Biochemist: The target is an isomerase: MPLITVDYTDRLAGTFDRRGFGLALNRLAVKLLDAKPAGCKTRFRRTEEAVVGADTETFALVAVKVEIFPGRSAEAKAALGEAVLAALPGYLGGEAGPVQATVQVEEFDHRAYRSAVLGG

The starting nanobody, numbered sequentially along its chain, is: ELQLVESGGGLVQAGGSLTVSCAASGFTVGVNNVGWSRQAPGKERELVAAINLFDEIKYADTVKGRFTISRDNAKNTLYLQMNSLKPEDTAMYYCAKIGLIEKQRYAYWGQGTQVTVSG

Backbone model:
Amino acid sequence: MPLITVDYTDRLAGTFDRRGFGLALNRLAVKLLDAKPAGCKTRFRRTEEAVVGADTETFALVAVKVEIFPGRSAEAKAALGEAVLAALPGYLGGEAGPVQATVQVEEFDHRAYRSAVLGG
Amino acid sequence: ELQLVESGGGLVQAGGSLTVSCAASGFTVGVNNVGWSRQAPGKERELVAAINLFDEIKYADTVKGRFTISRDNAKNTLYLQMNSLKPEDTAMYYCAKIGLIEKQRYAYWGQGTQVTVSG
């Protein structure tokens, strides 16, 4: 059941189609990890500043973290990372400027995981 | 070190069939936008067929119903099956990794393979 977090630099906020990207991420998790559609959860966090090495102005950053249960192969996790990077440009908008993007796929202990729908 | 190596081109009679293939290295065909473009002498390059990372396929109107794009993820290879070939299909055919299919923005493409259809 993937939990996906997307951190993105503030200057992207006007052009980054986050809803579209989140739908694409959930579709990729279904396709590449055989995740259940209703179990895919993506959220976005806006970050204020980006520093890359000594550079404080050139790049925005997009960092995608995918948290999953154990049991997927290294090949499946690598394929997801490649697919996420291939999908991202279509959602950034025409004037995003240079973006450095990372994708990280992590496993966590399913026996310590609980979820519920609260309210109605 | 991306490489795209097209093969399978040749001379074929009008009405005939031909399959071209593209061996890819440096990226995974099955999780990228990939496709075929072609360029006839004196013409601009046109997108012929594309398959996106969700397995959705797009064909140019001029080839729809005659050409079939497919990929073999185990071999990391892209194919174009061309049936009912016409002299107008004569062109250099290029395999491509595509950045944005709707904008025909190519990230990389190969050297091409020549398809010649004689009437």
């Amino acid at each position: 059941m993937p939990l996906i977090t997307v951190d993105y630099t503030d200057r992207l906020a006007g052009t980054f189609d986050r809803r579209g990207f989140g739908l694409a991420l959930n579709r990729l998790a279904v396709k590449l990890l055989d995740a259940k559609p209703a179990g895919c959860k993506t959220r976005f966090r806006r970050t204020e500043e980006a520093v890359v090495g000594a550079d404080t102005e050139t790049f925005a950053l997009v960092a995608v973290k995918v948290e999953i249960f154990p049991g997927r192969s290294a090949e499946a996790k690598a394929a997801l990372g490649e697919a996420v990077l291939a999908a991202l440009p279509g959602y950034l908008g025409g004037e995003a400027g240079p973006v450095q993007a990372t994708v990280q796929v992590e496993e966590f202990d399913h026996r310590a995981y609980r979820s519920a729908v609260l309210g109605g | 070190e991306l490489q795209l190596v097209e093969s399978g081109g040749g001379l074929v009679q009008a009405g005939g069939s031909l399959t071209v293939s593209c061996a890819a290295s440096g990226f995974t065909v099955g999780v990228n936008n990939v496709g075929w473009s072609r360029q006839a002498p004196g013409k601009e390059r046109e997108l012929v067929a594309a398959i996106n990372l969700f397995d959705e396929i797009k064909y140019a109107d001029t080839v729809k119903g005659r050409f079939t794009i497919s990929r073999d993820n185990a071999k990391n290879t892209l194919y174009l099956q061309m049936n009912s070939l016409k002299p107008e299909d004569t062109a250099m055919y290029y395999c491509a990794k595509i950045g944005l299919i709707e904008k025909q923005r190519y990230a990389y493409w190969g050297q091409g393979t020549q398809v010649t259809v004689s009437g």

Structural biologist: All structures and binding outcomes here are computed, not measured.

Biochemist: Binder T28 hydrogen-bonds to target E82, G30 grazes target K31, and L53 rests against target L28, A86 and A87. Would T28L/G30V/L53N bind better or worse than the parent sequence?

Structural biologist: Far worse, by prediction. No reliable pose emerges. A polar asparagine may suit that hydrophobic patch poorly, but any of the replacements could be responsible.

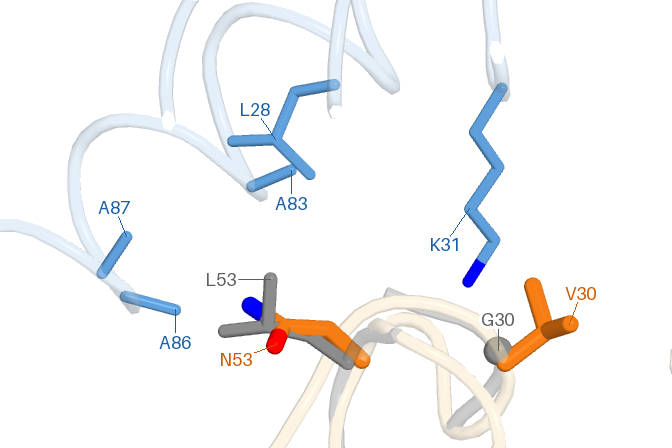
L53N and G30V overlaid on the parent pose near target L28, K31 and A87, with old side chains gray, new ones orange and target residues blue. Only one of the repeated predictions is pictured each time, with dashes for its possible hydrogen bonds; a bond that most other predictions lack is treated as absent in the text.

Biochemist: Binder N32 also hydrogen-bonds to target E82. Should I expect N32Y/L53P to boost binding?

Structural biologist: No, expect a steep decline. The placement is uncertain; tyrosine may be too bulky, or proline may distort CDR2.

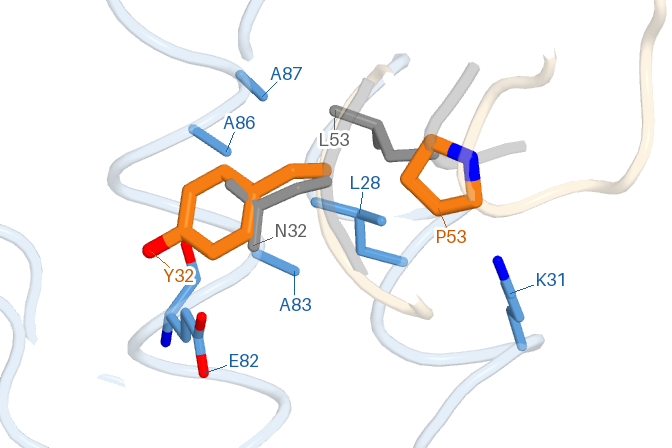
L53P and N32Y overlaid on the parent pose near target L28, E82 and A86.

Biochemist: Binder D55 forms a salt bridge with target K31, and L100 lies against target P89. Would L53Q/D55N/L100Y compromise the hold?

Structural biologist: Yes, severely, in the prediction. There is no dependable pose, but neutralizing D55 and making position 53 polar are plausible costs.

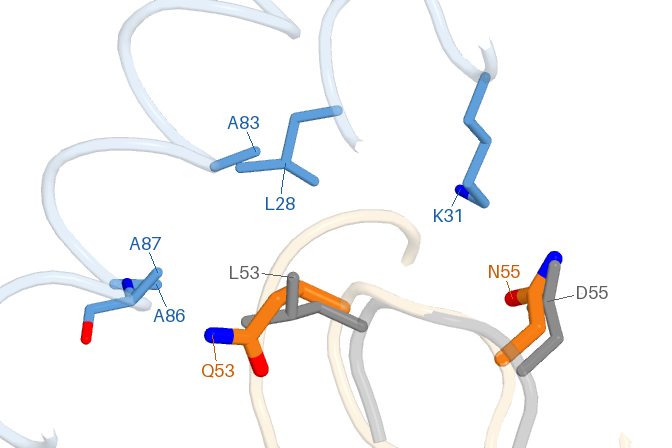
L53Q and D55N near target L28, K31 and A87.

Biochemist: Quick question: does T28L/D55E, changing those partners of target E82 and K31, improve binding?

Structural biologist: No, predicted binding is much worse, with no trustworthy pose. Leucine lacks threonine's hydrogen-bonding hydroxyl, and the longer glutamate might misplace the charge.

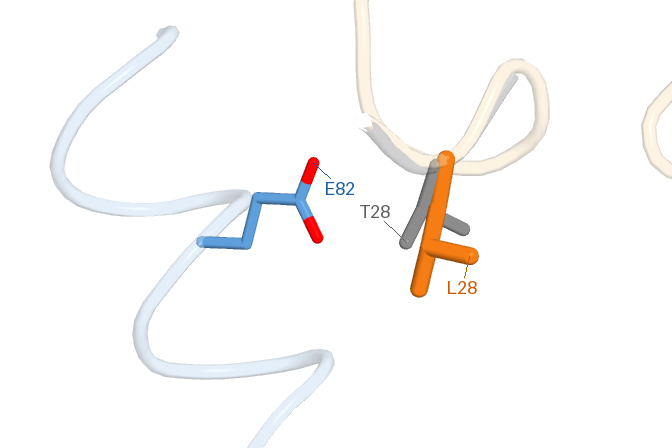
T28L overlaid on the parent pose beside target E82.

Biochemist: Back at the positions facing target E82, K31 and the hydrophobic patch, would T28P/G30R/L53I bind better or worse?

Structural biologist: Far worse, as modelled, and the contacts are uncertain. Proline cannot donate hydrogen bonds, and arginine might repel target K31.

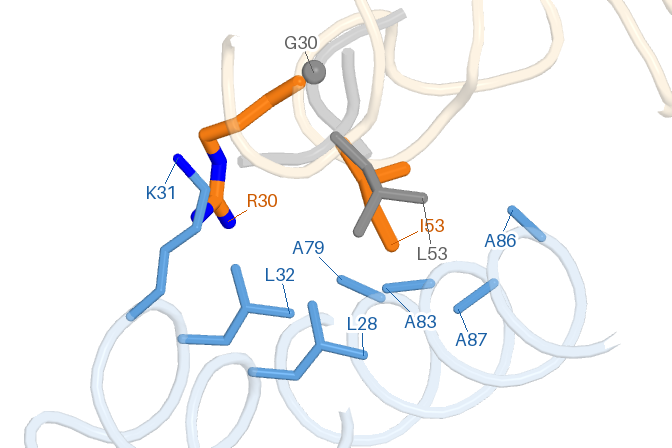
L53I and G30R near target L28, K31 and A87.

Biochemist: Next to L53, binder F54 covers target A24, R27 and L28. Should I expect a boost from L53V/F54M?

Structural biologist: Yes, a boost is predicted, and this mutant becomes the parent sequence. V53 nestles against target A83, A86 and A87, while M54 keeps phenylalanine's partners. Binder N33 gains a hydrogen bond to target A86's backbone, though binder E56 loses its salt bridge to target R27. The smaller valine may seat better on the alanines, but its effect isn't isolated.

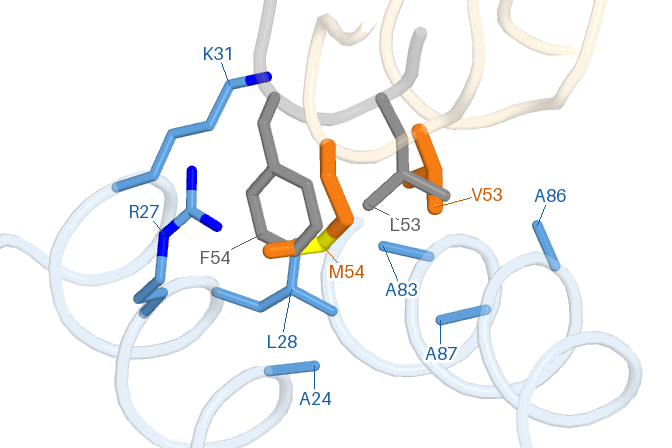
L53V and F54M near target A24, R27, L28, A83, A86 and A87.

Biochemist: Binder V31 touches target L32, E82 and A83, and T28 still bonds to that glutamate. Would T28R/V31N compromise the hold?

Structural biologist: Unlikely; the predicted hold is about the same, so the parent sequence stays. R28 keeps the backbone hydrogen bond to target E82, and N31 also bonds to it. Binder E56 regains its bridge, but position 31 loses target L32 and V53 loses target A86. Gains and losses may cancel.

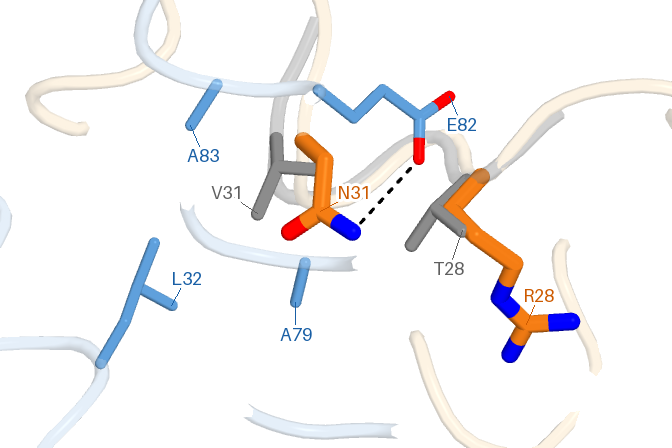
V31N and T28R near target L32, A79, E82 and A83.

Biochemist: Binder N32 bonds to target E82, while V53 and M54 cover the hydrophobic patch. Does N32D/V53D/M54D bind better?

Structural biologist: No, computed binding falls sharply, leaving no credible pose. Aspartates probably repel target E82 and are costly to bury against nonpolar side chains.

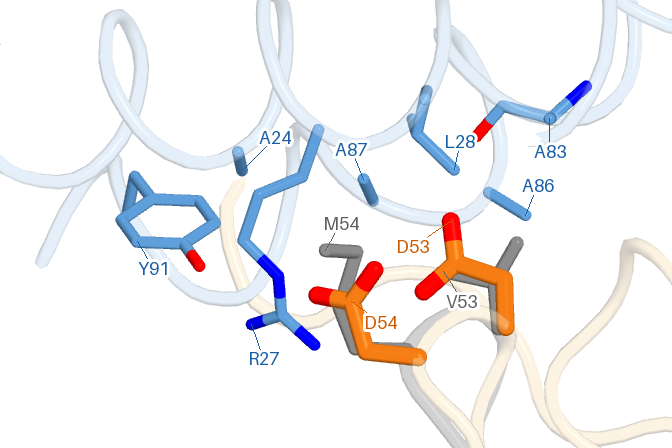
V53D and M54D overlaid on the parent pose near target A24, L28 and A87.

Biochemist: Would N32H/D55W, replacing partners of target E82 and K31, bind better or worse than the parent sequence?

Structural biologist: The prediction is far worse, without a settled pose. Tryptophan cannot keep the salt bridge, and either ring might crowd the interface.

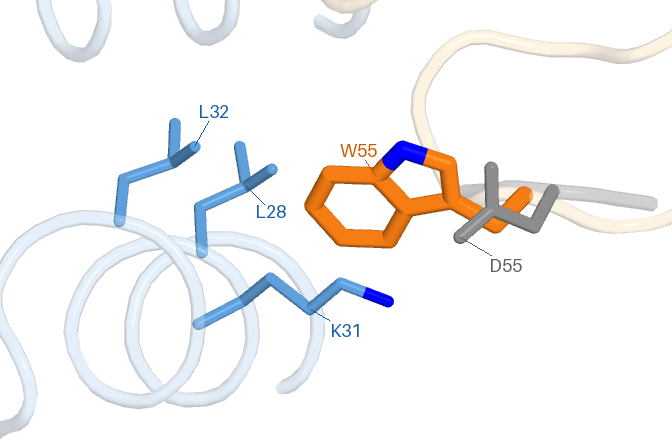
D55W near target L28, K31 and L32.

Biochemist: Should I expect a boost from V53I/M54F/L100N, at the positions covering the hydrophobic patch and target P89?

Structural biologist: No, expect a decline. I53 touches target L28 and A87, F54 keeps methionine's partners, and N100 only brushes target G90. Binder E56 regains its bridge, but N33 loses its hydrogen bond. Isoleucine may seat the loop less well, though the replacements can't be separated.

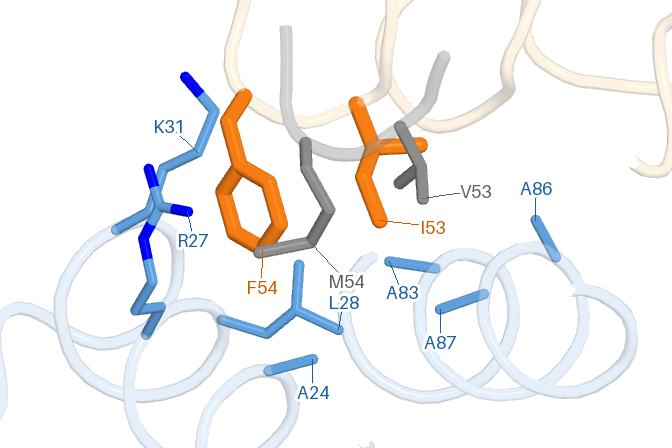
V53I and M54F near target R27, L28, A86 and A87.

Biochemist: Binder F27 grazes target E82, and N33 bonds to target A86's backbone. Would F27R/N33H compromise the hold?

Structural biologist: Yes, a large loss is predicted, with no reliable placement. F27 may support CDR1's shape, and histidine may not reproduce asparagine's bond.

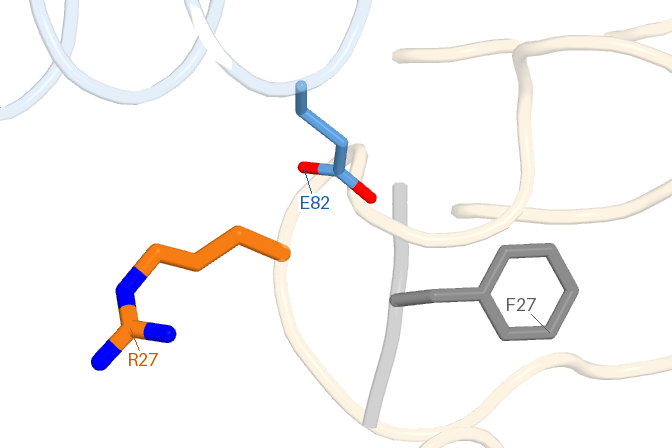
F27R overlaid on the parent pose beside target E82.

Biochemist: Binder G30 and D55 meet target K31, and N32 meets target E82. Does G30L/N32L/D55R improve binding?

Structural biologist: No, modelled binding is much worse. The pose is unresolved, but leucine cannot make N32's side-chain hydrogen bond, and arginine probably repels target K31.

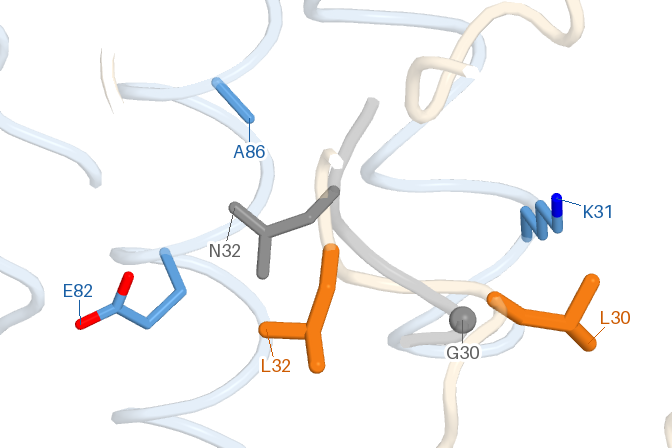
N32L and G30L near target K31, E82 and A86.

Biochemist: Binder T28 bonds to target E82, L100 touches target P89, and K103 has no consistent partner. Would T28R/L100N/K103L bind better or worse?

Structural biologist: Better, by prediction, and all three carry forward. R28 forms salt bridges with target E75 and E82 and lies along target A78 and A79. N100 and L103 only skim the target, and binder E56 regains its bridge. Arginine's reach plausibly helps, although it made neither bridge alongside V31N, so context seems to matter.

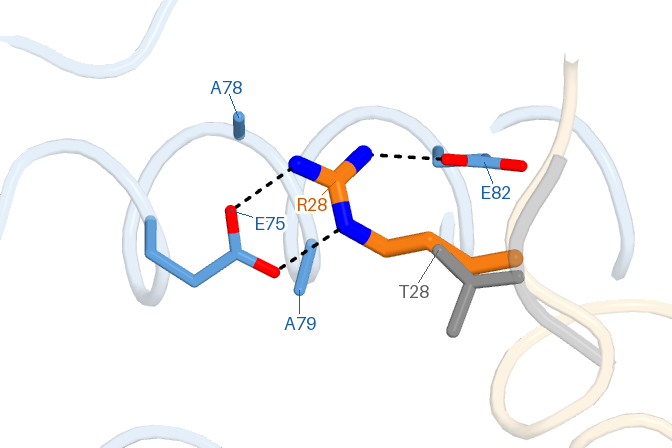
T28R near target E75, A78, A79 and E82.

Biochemist: Binder G30 grazes target K31, and R105 grazes target G94. Should I expect G30F/R105K to boost binding?

Structural biologist: No, expect little change; the parent sequence stays. F30 leans on target K31 and makes a backbone hydrogen bond to it, while K105 remains peripheral. The added contacts don't explain the flat result.

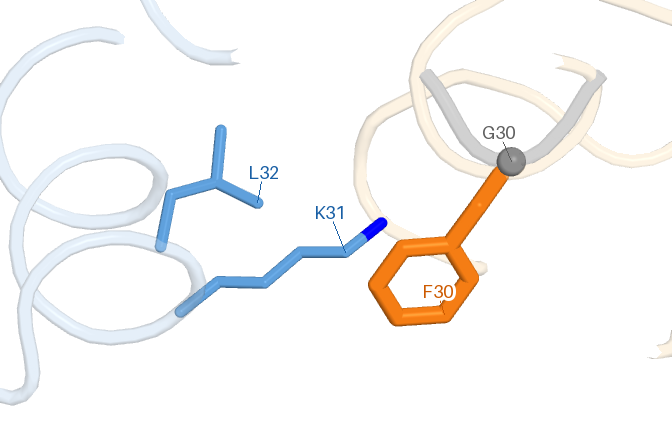
G30F beside target K31 and L32.

Biochemist: Binder M54 covers target A24, R27 and L28, and G99 just reaches target P89. Would M54F/G99E compromise the hold?

Structural biologist: Unlikely; the predicted hold tightens, making this the parent sequence. F54 keeps the same partners, and E99 rests against target P89. That added packing may help; phenylalanine also appears in poorer designs, so it can't simply take the credit.

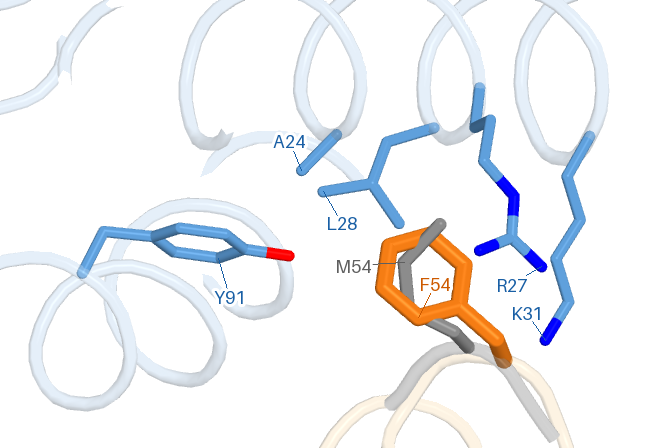
M54F near target A24, R27 and L28.

Biochemist: Binder R28 bridges target E75 and E82, N100 skims target P89 and G90, and R105 now bonds to target G94's backbone. Does R28K/N100H/R105Y bind better?

Structural biologist: No, predicted binding is far worse. K28 keeps target E82 but loses E75, A78 and A79. H100 contacts target G90, and Y105 loses the backbone bond. Either arginine's broad hydrogen-bonding group may be hard to replace.

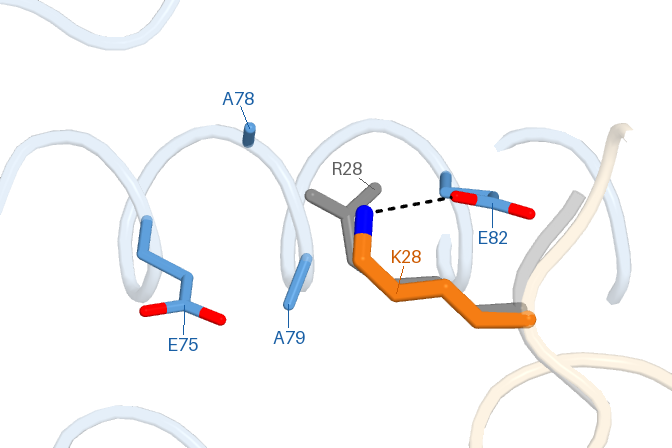
R28K near target E75, A78, A79 and E82.

Biochemist: With binder F54 on the hydrophobic patch, D55 paired with target K31 and N100 near target P89, would F54E/D55E/N100R bind better or worse?

Structural biologist: Worse, as computed. E54 bridges to target R27, E55 to target K31, and R100 bonds to target P89's backbone. However, the ring's packing disappears, along with binder E56's bridge and hydrogen bonds from V53 and R105. The new polar contacts apparently don't repay those losses.

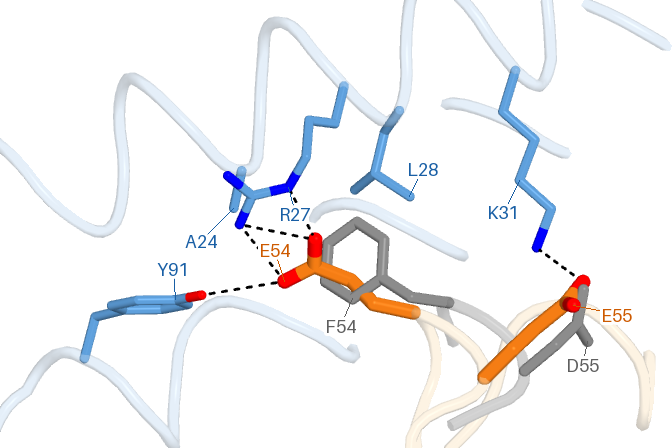
F54E and D55E near target A24, R27, L28 and K31.

Biochemist: Which design comes out best?

Structural biologist: The one carrying T28R, L53V, G99E, L100N and K103L, with F54 restored. It is predicted to bind far better than the start, with a confidently modelled interface: ELQLVESGGGLVQAGGSLTVSCAASGFRVGVNNVGWSRQAPGKERELVAAINVFDEIKYADTVKGRFTISRDNAKNTLYLQMNSLKPEDTAMYYCAKIENIELQRYAYWGQGTQVTVSG

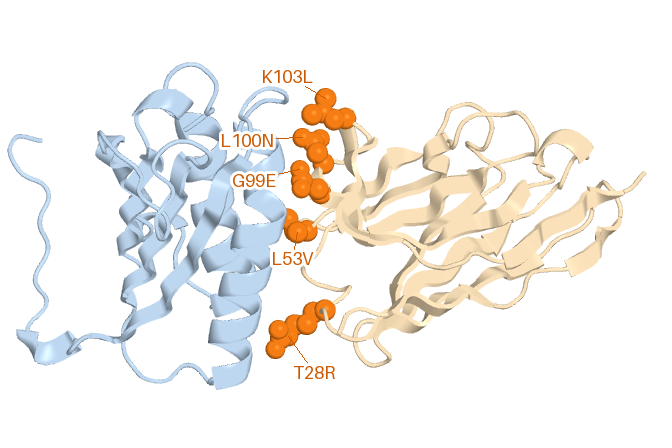
The final complex, with the target pale blue, the binder pale orange and side chains differing from the start as orange spheres.

Biochemist: What does this target want from a binder?

Structural biologist: The predictions favor a hydrophobic center with matched polar groups around it. Compact valines at binder 31 and 53 and a large nonpolar side chain at 54 cover the target's leucine- and alanine-rich helices. Arginine at binder 28 reaches target E75 and E82, while asparagines at 32 and 33 bond to target E82 and A86. Acids at binder 55 and 56 pair with target K31 and R27. At the edge, binder E99 meets target P89, and R105 meets target G94.

They disfavor polar or charged residues at binder 53 and 54, removing the acid at 55, and giving up CDR1's hydrogen bonds. Every mutant combines replacements, so each of these preferences remains an inference.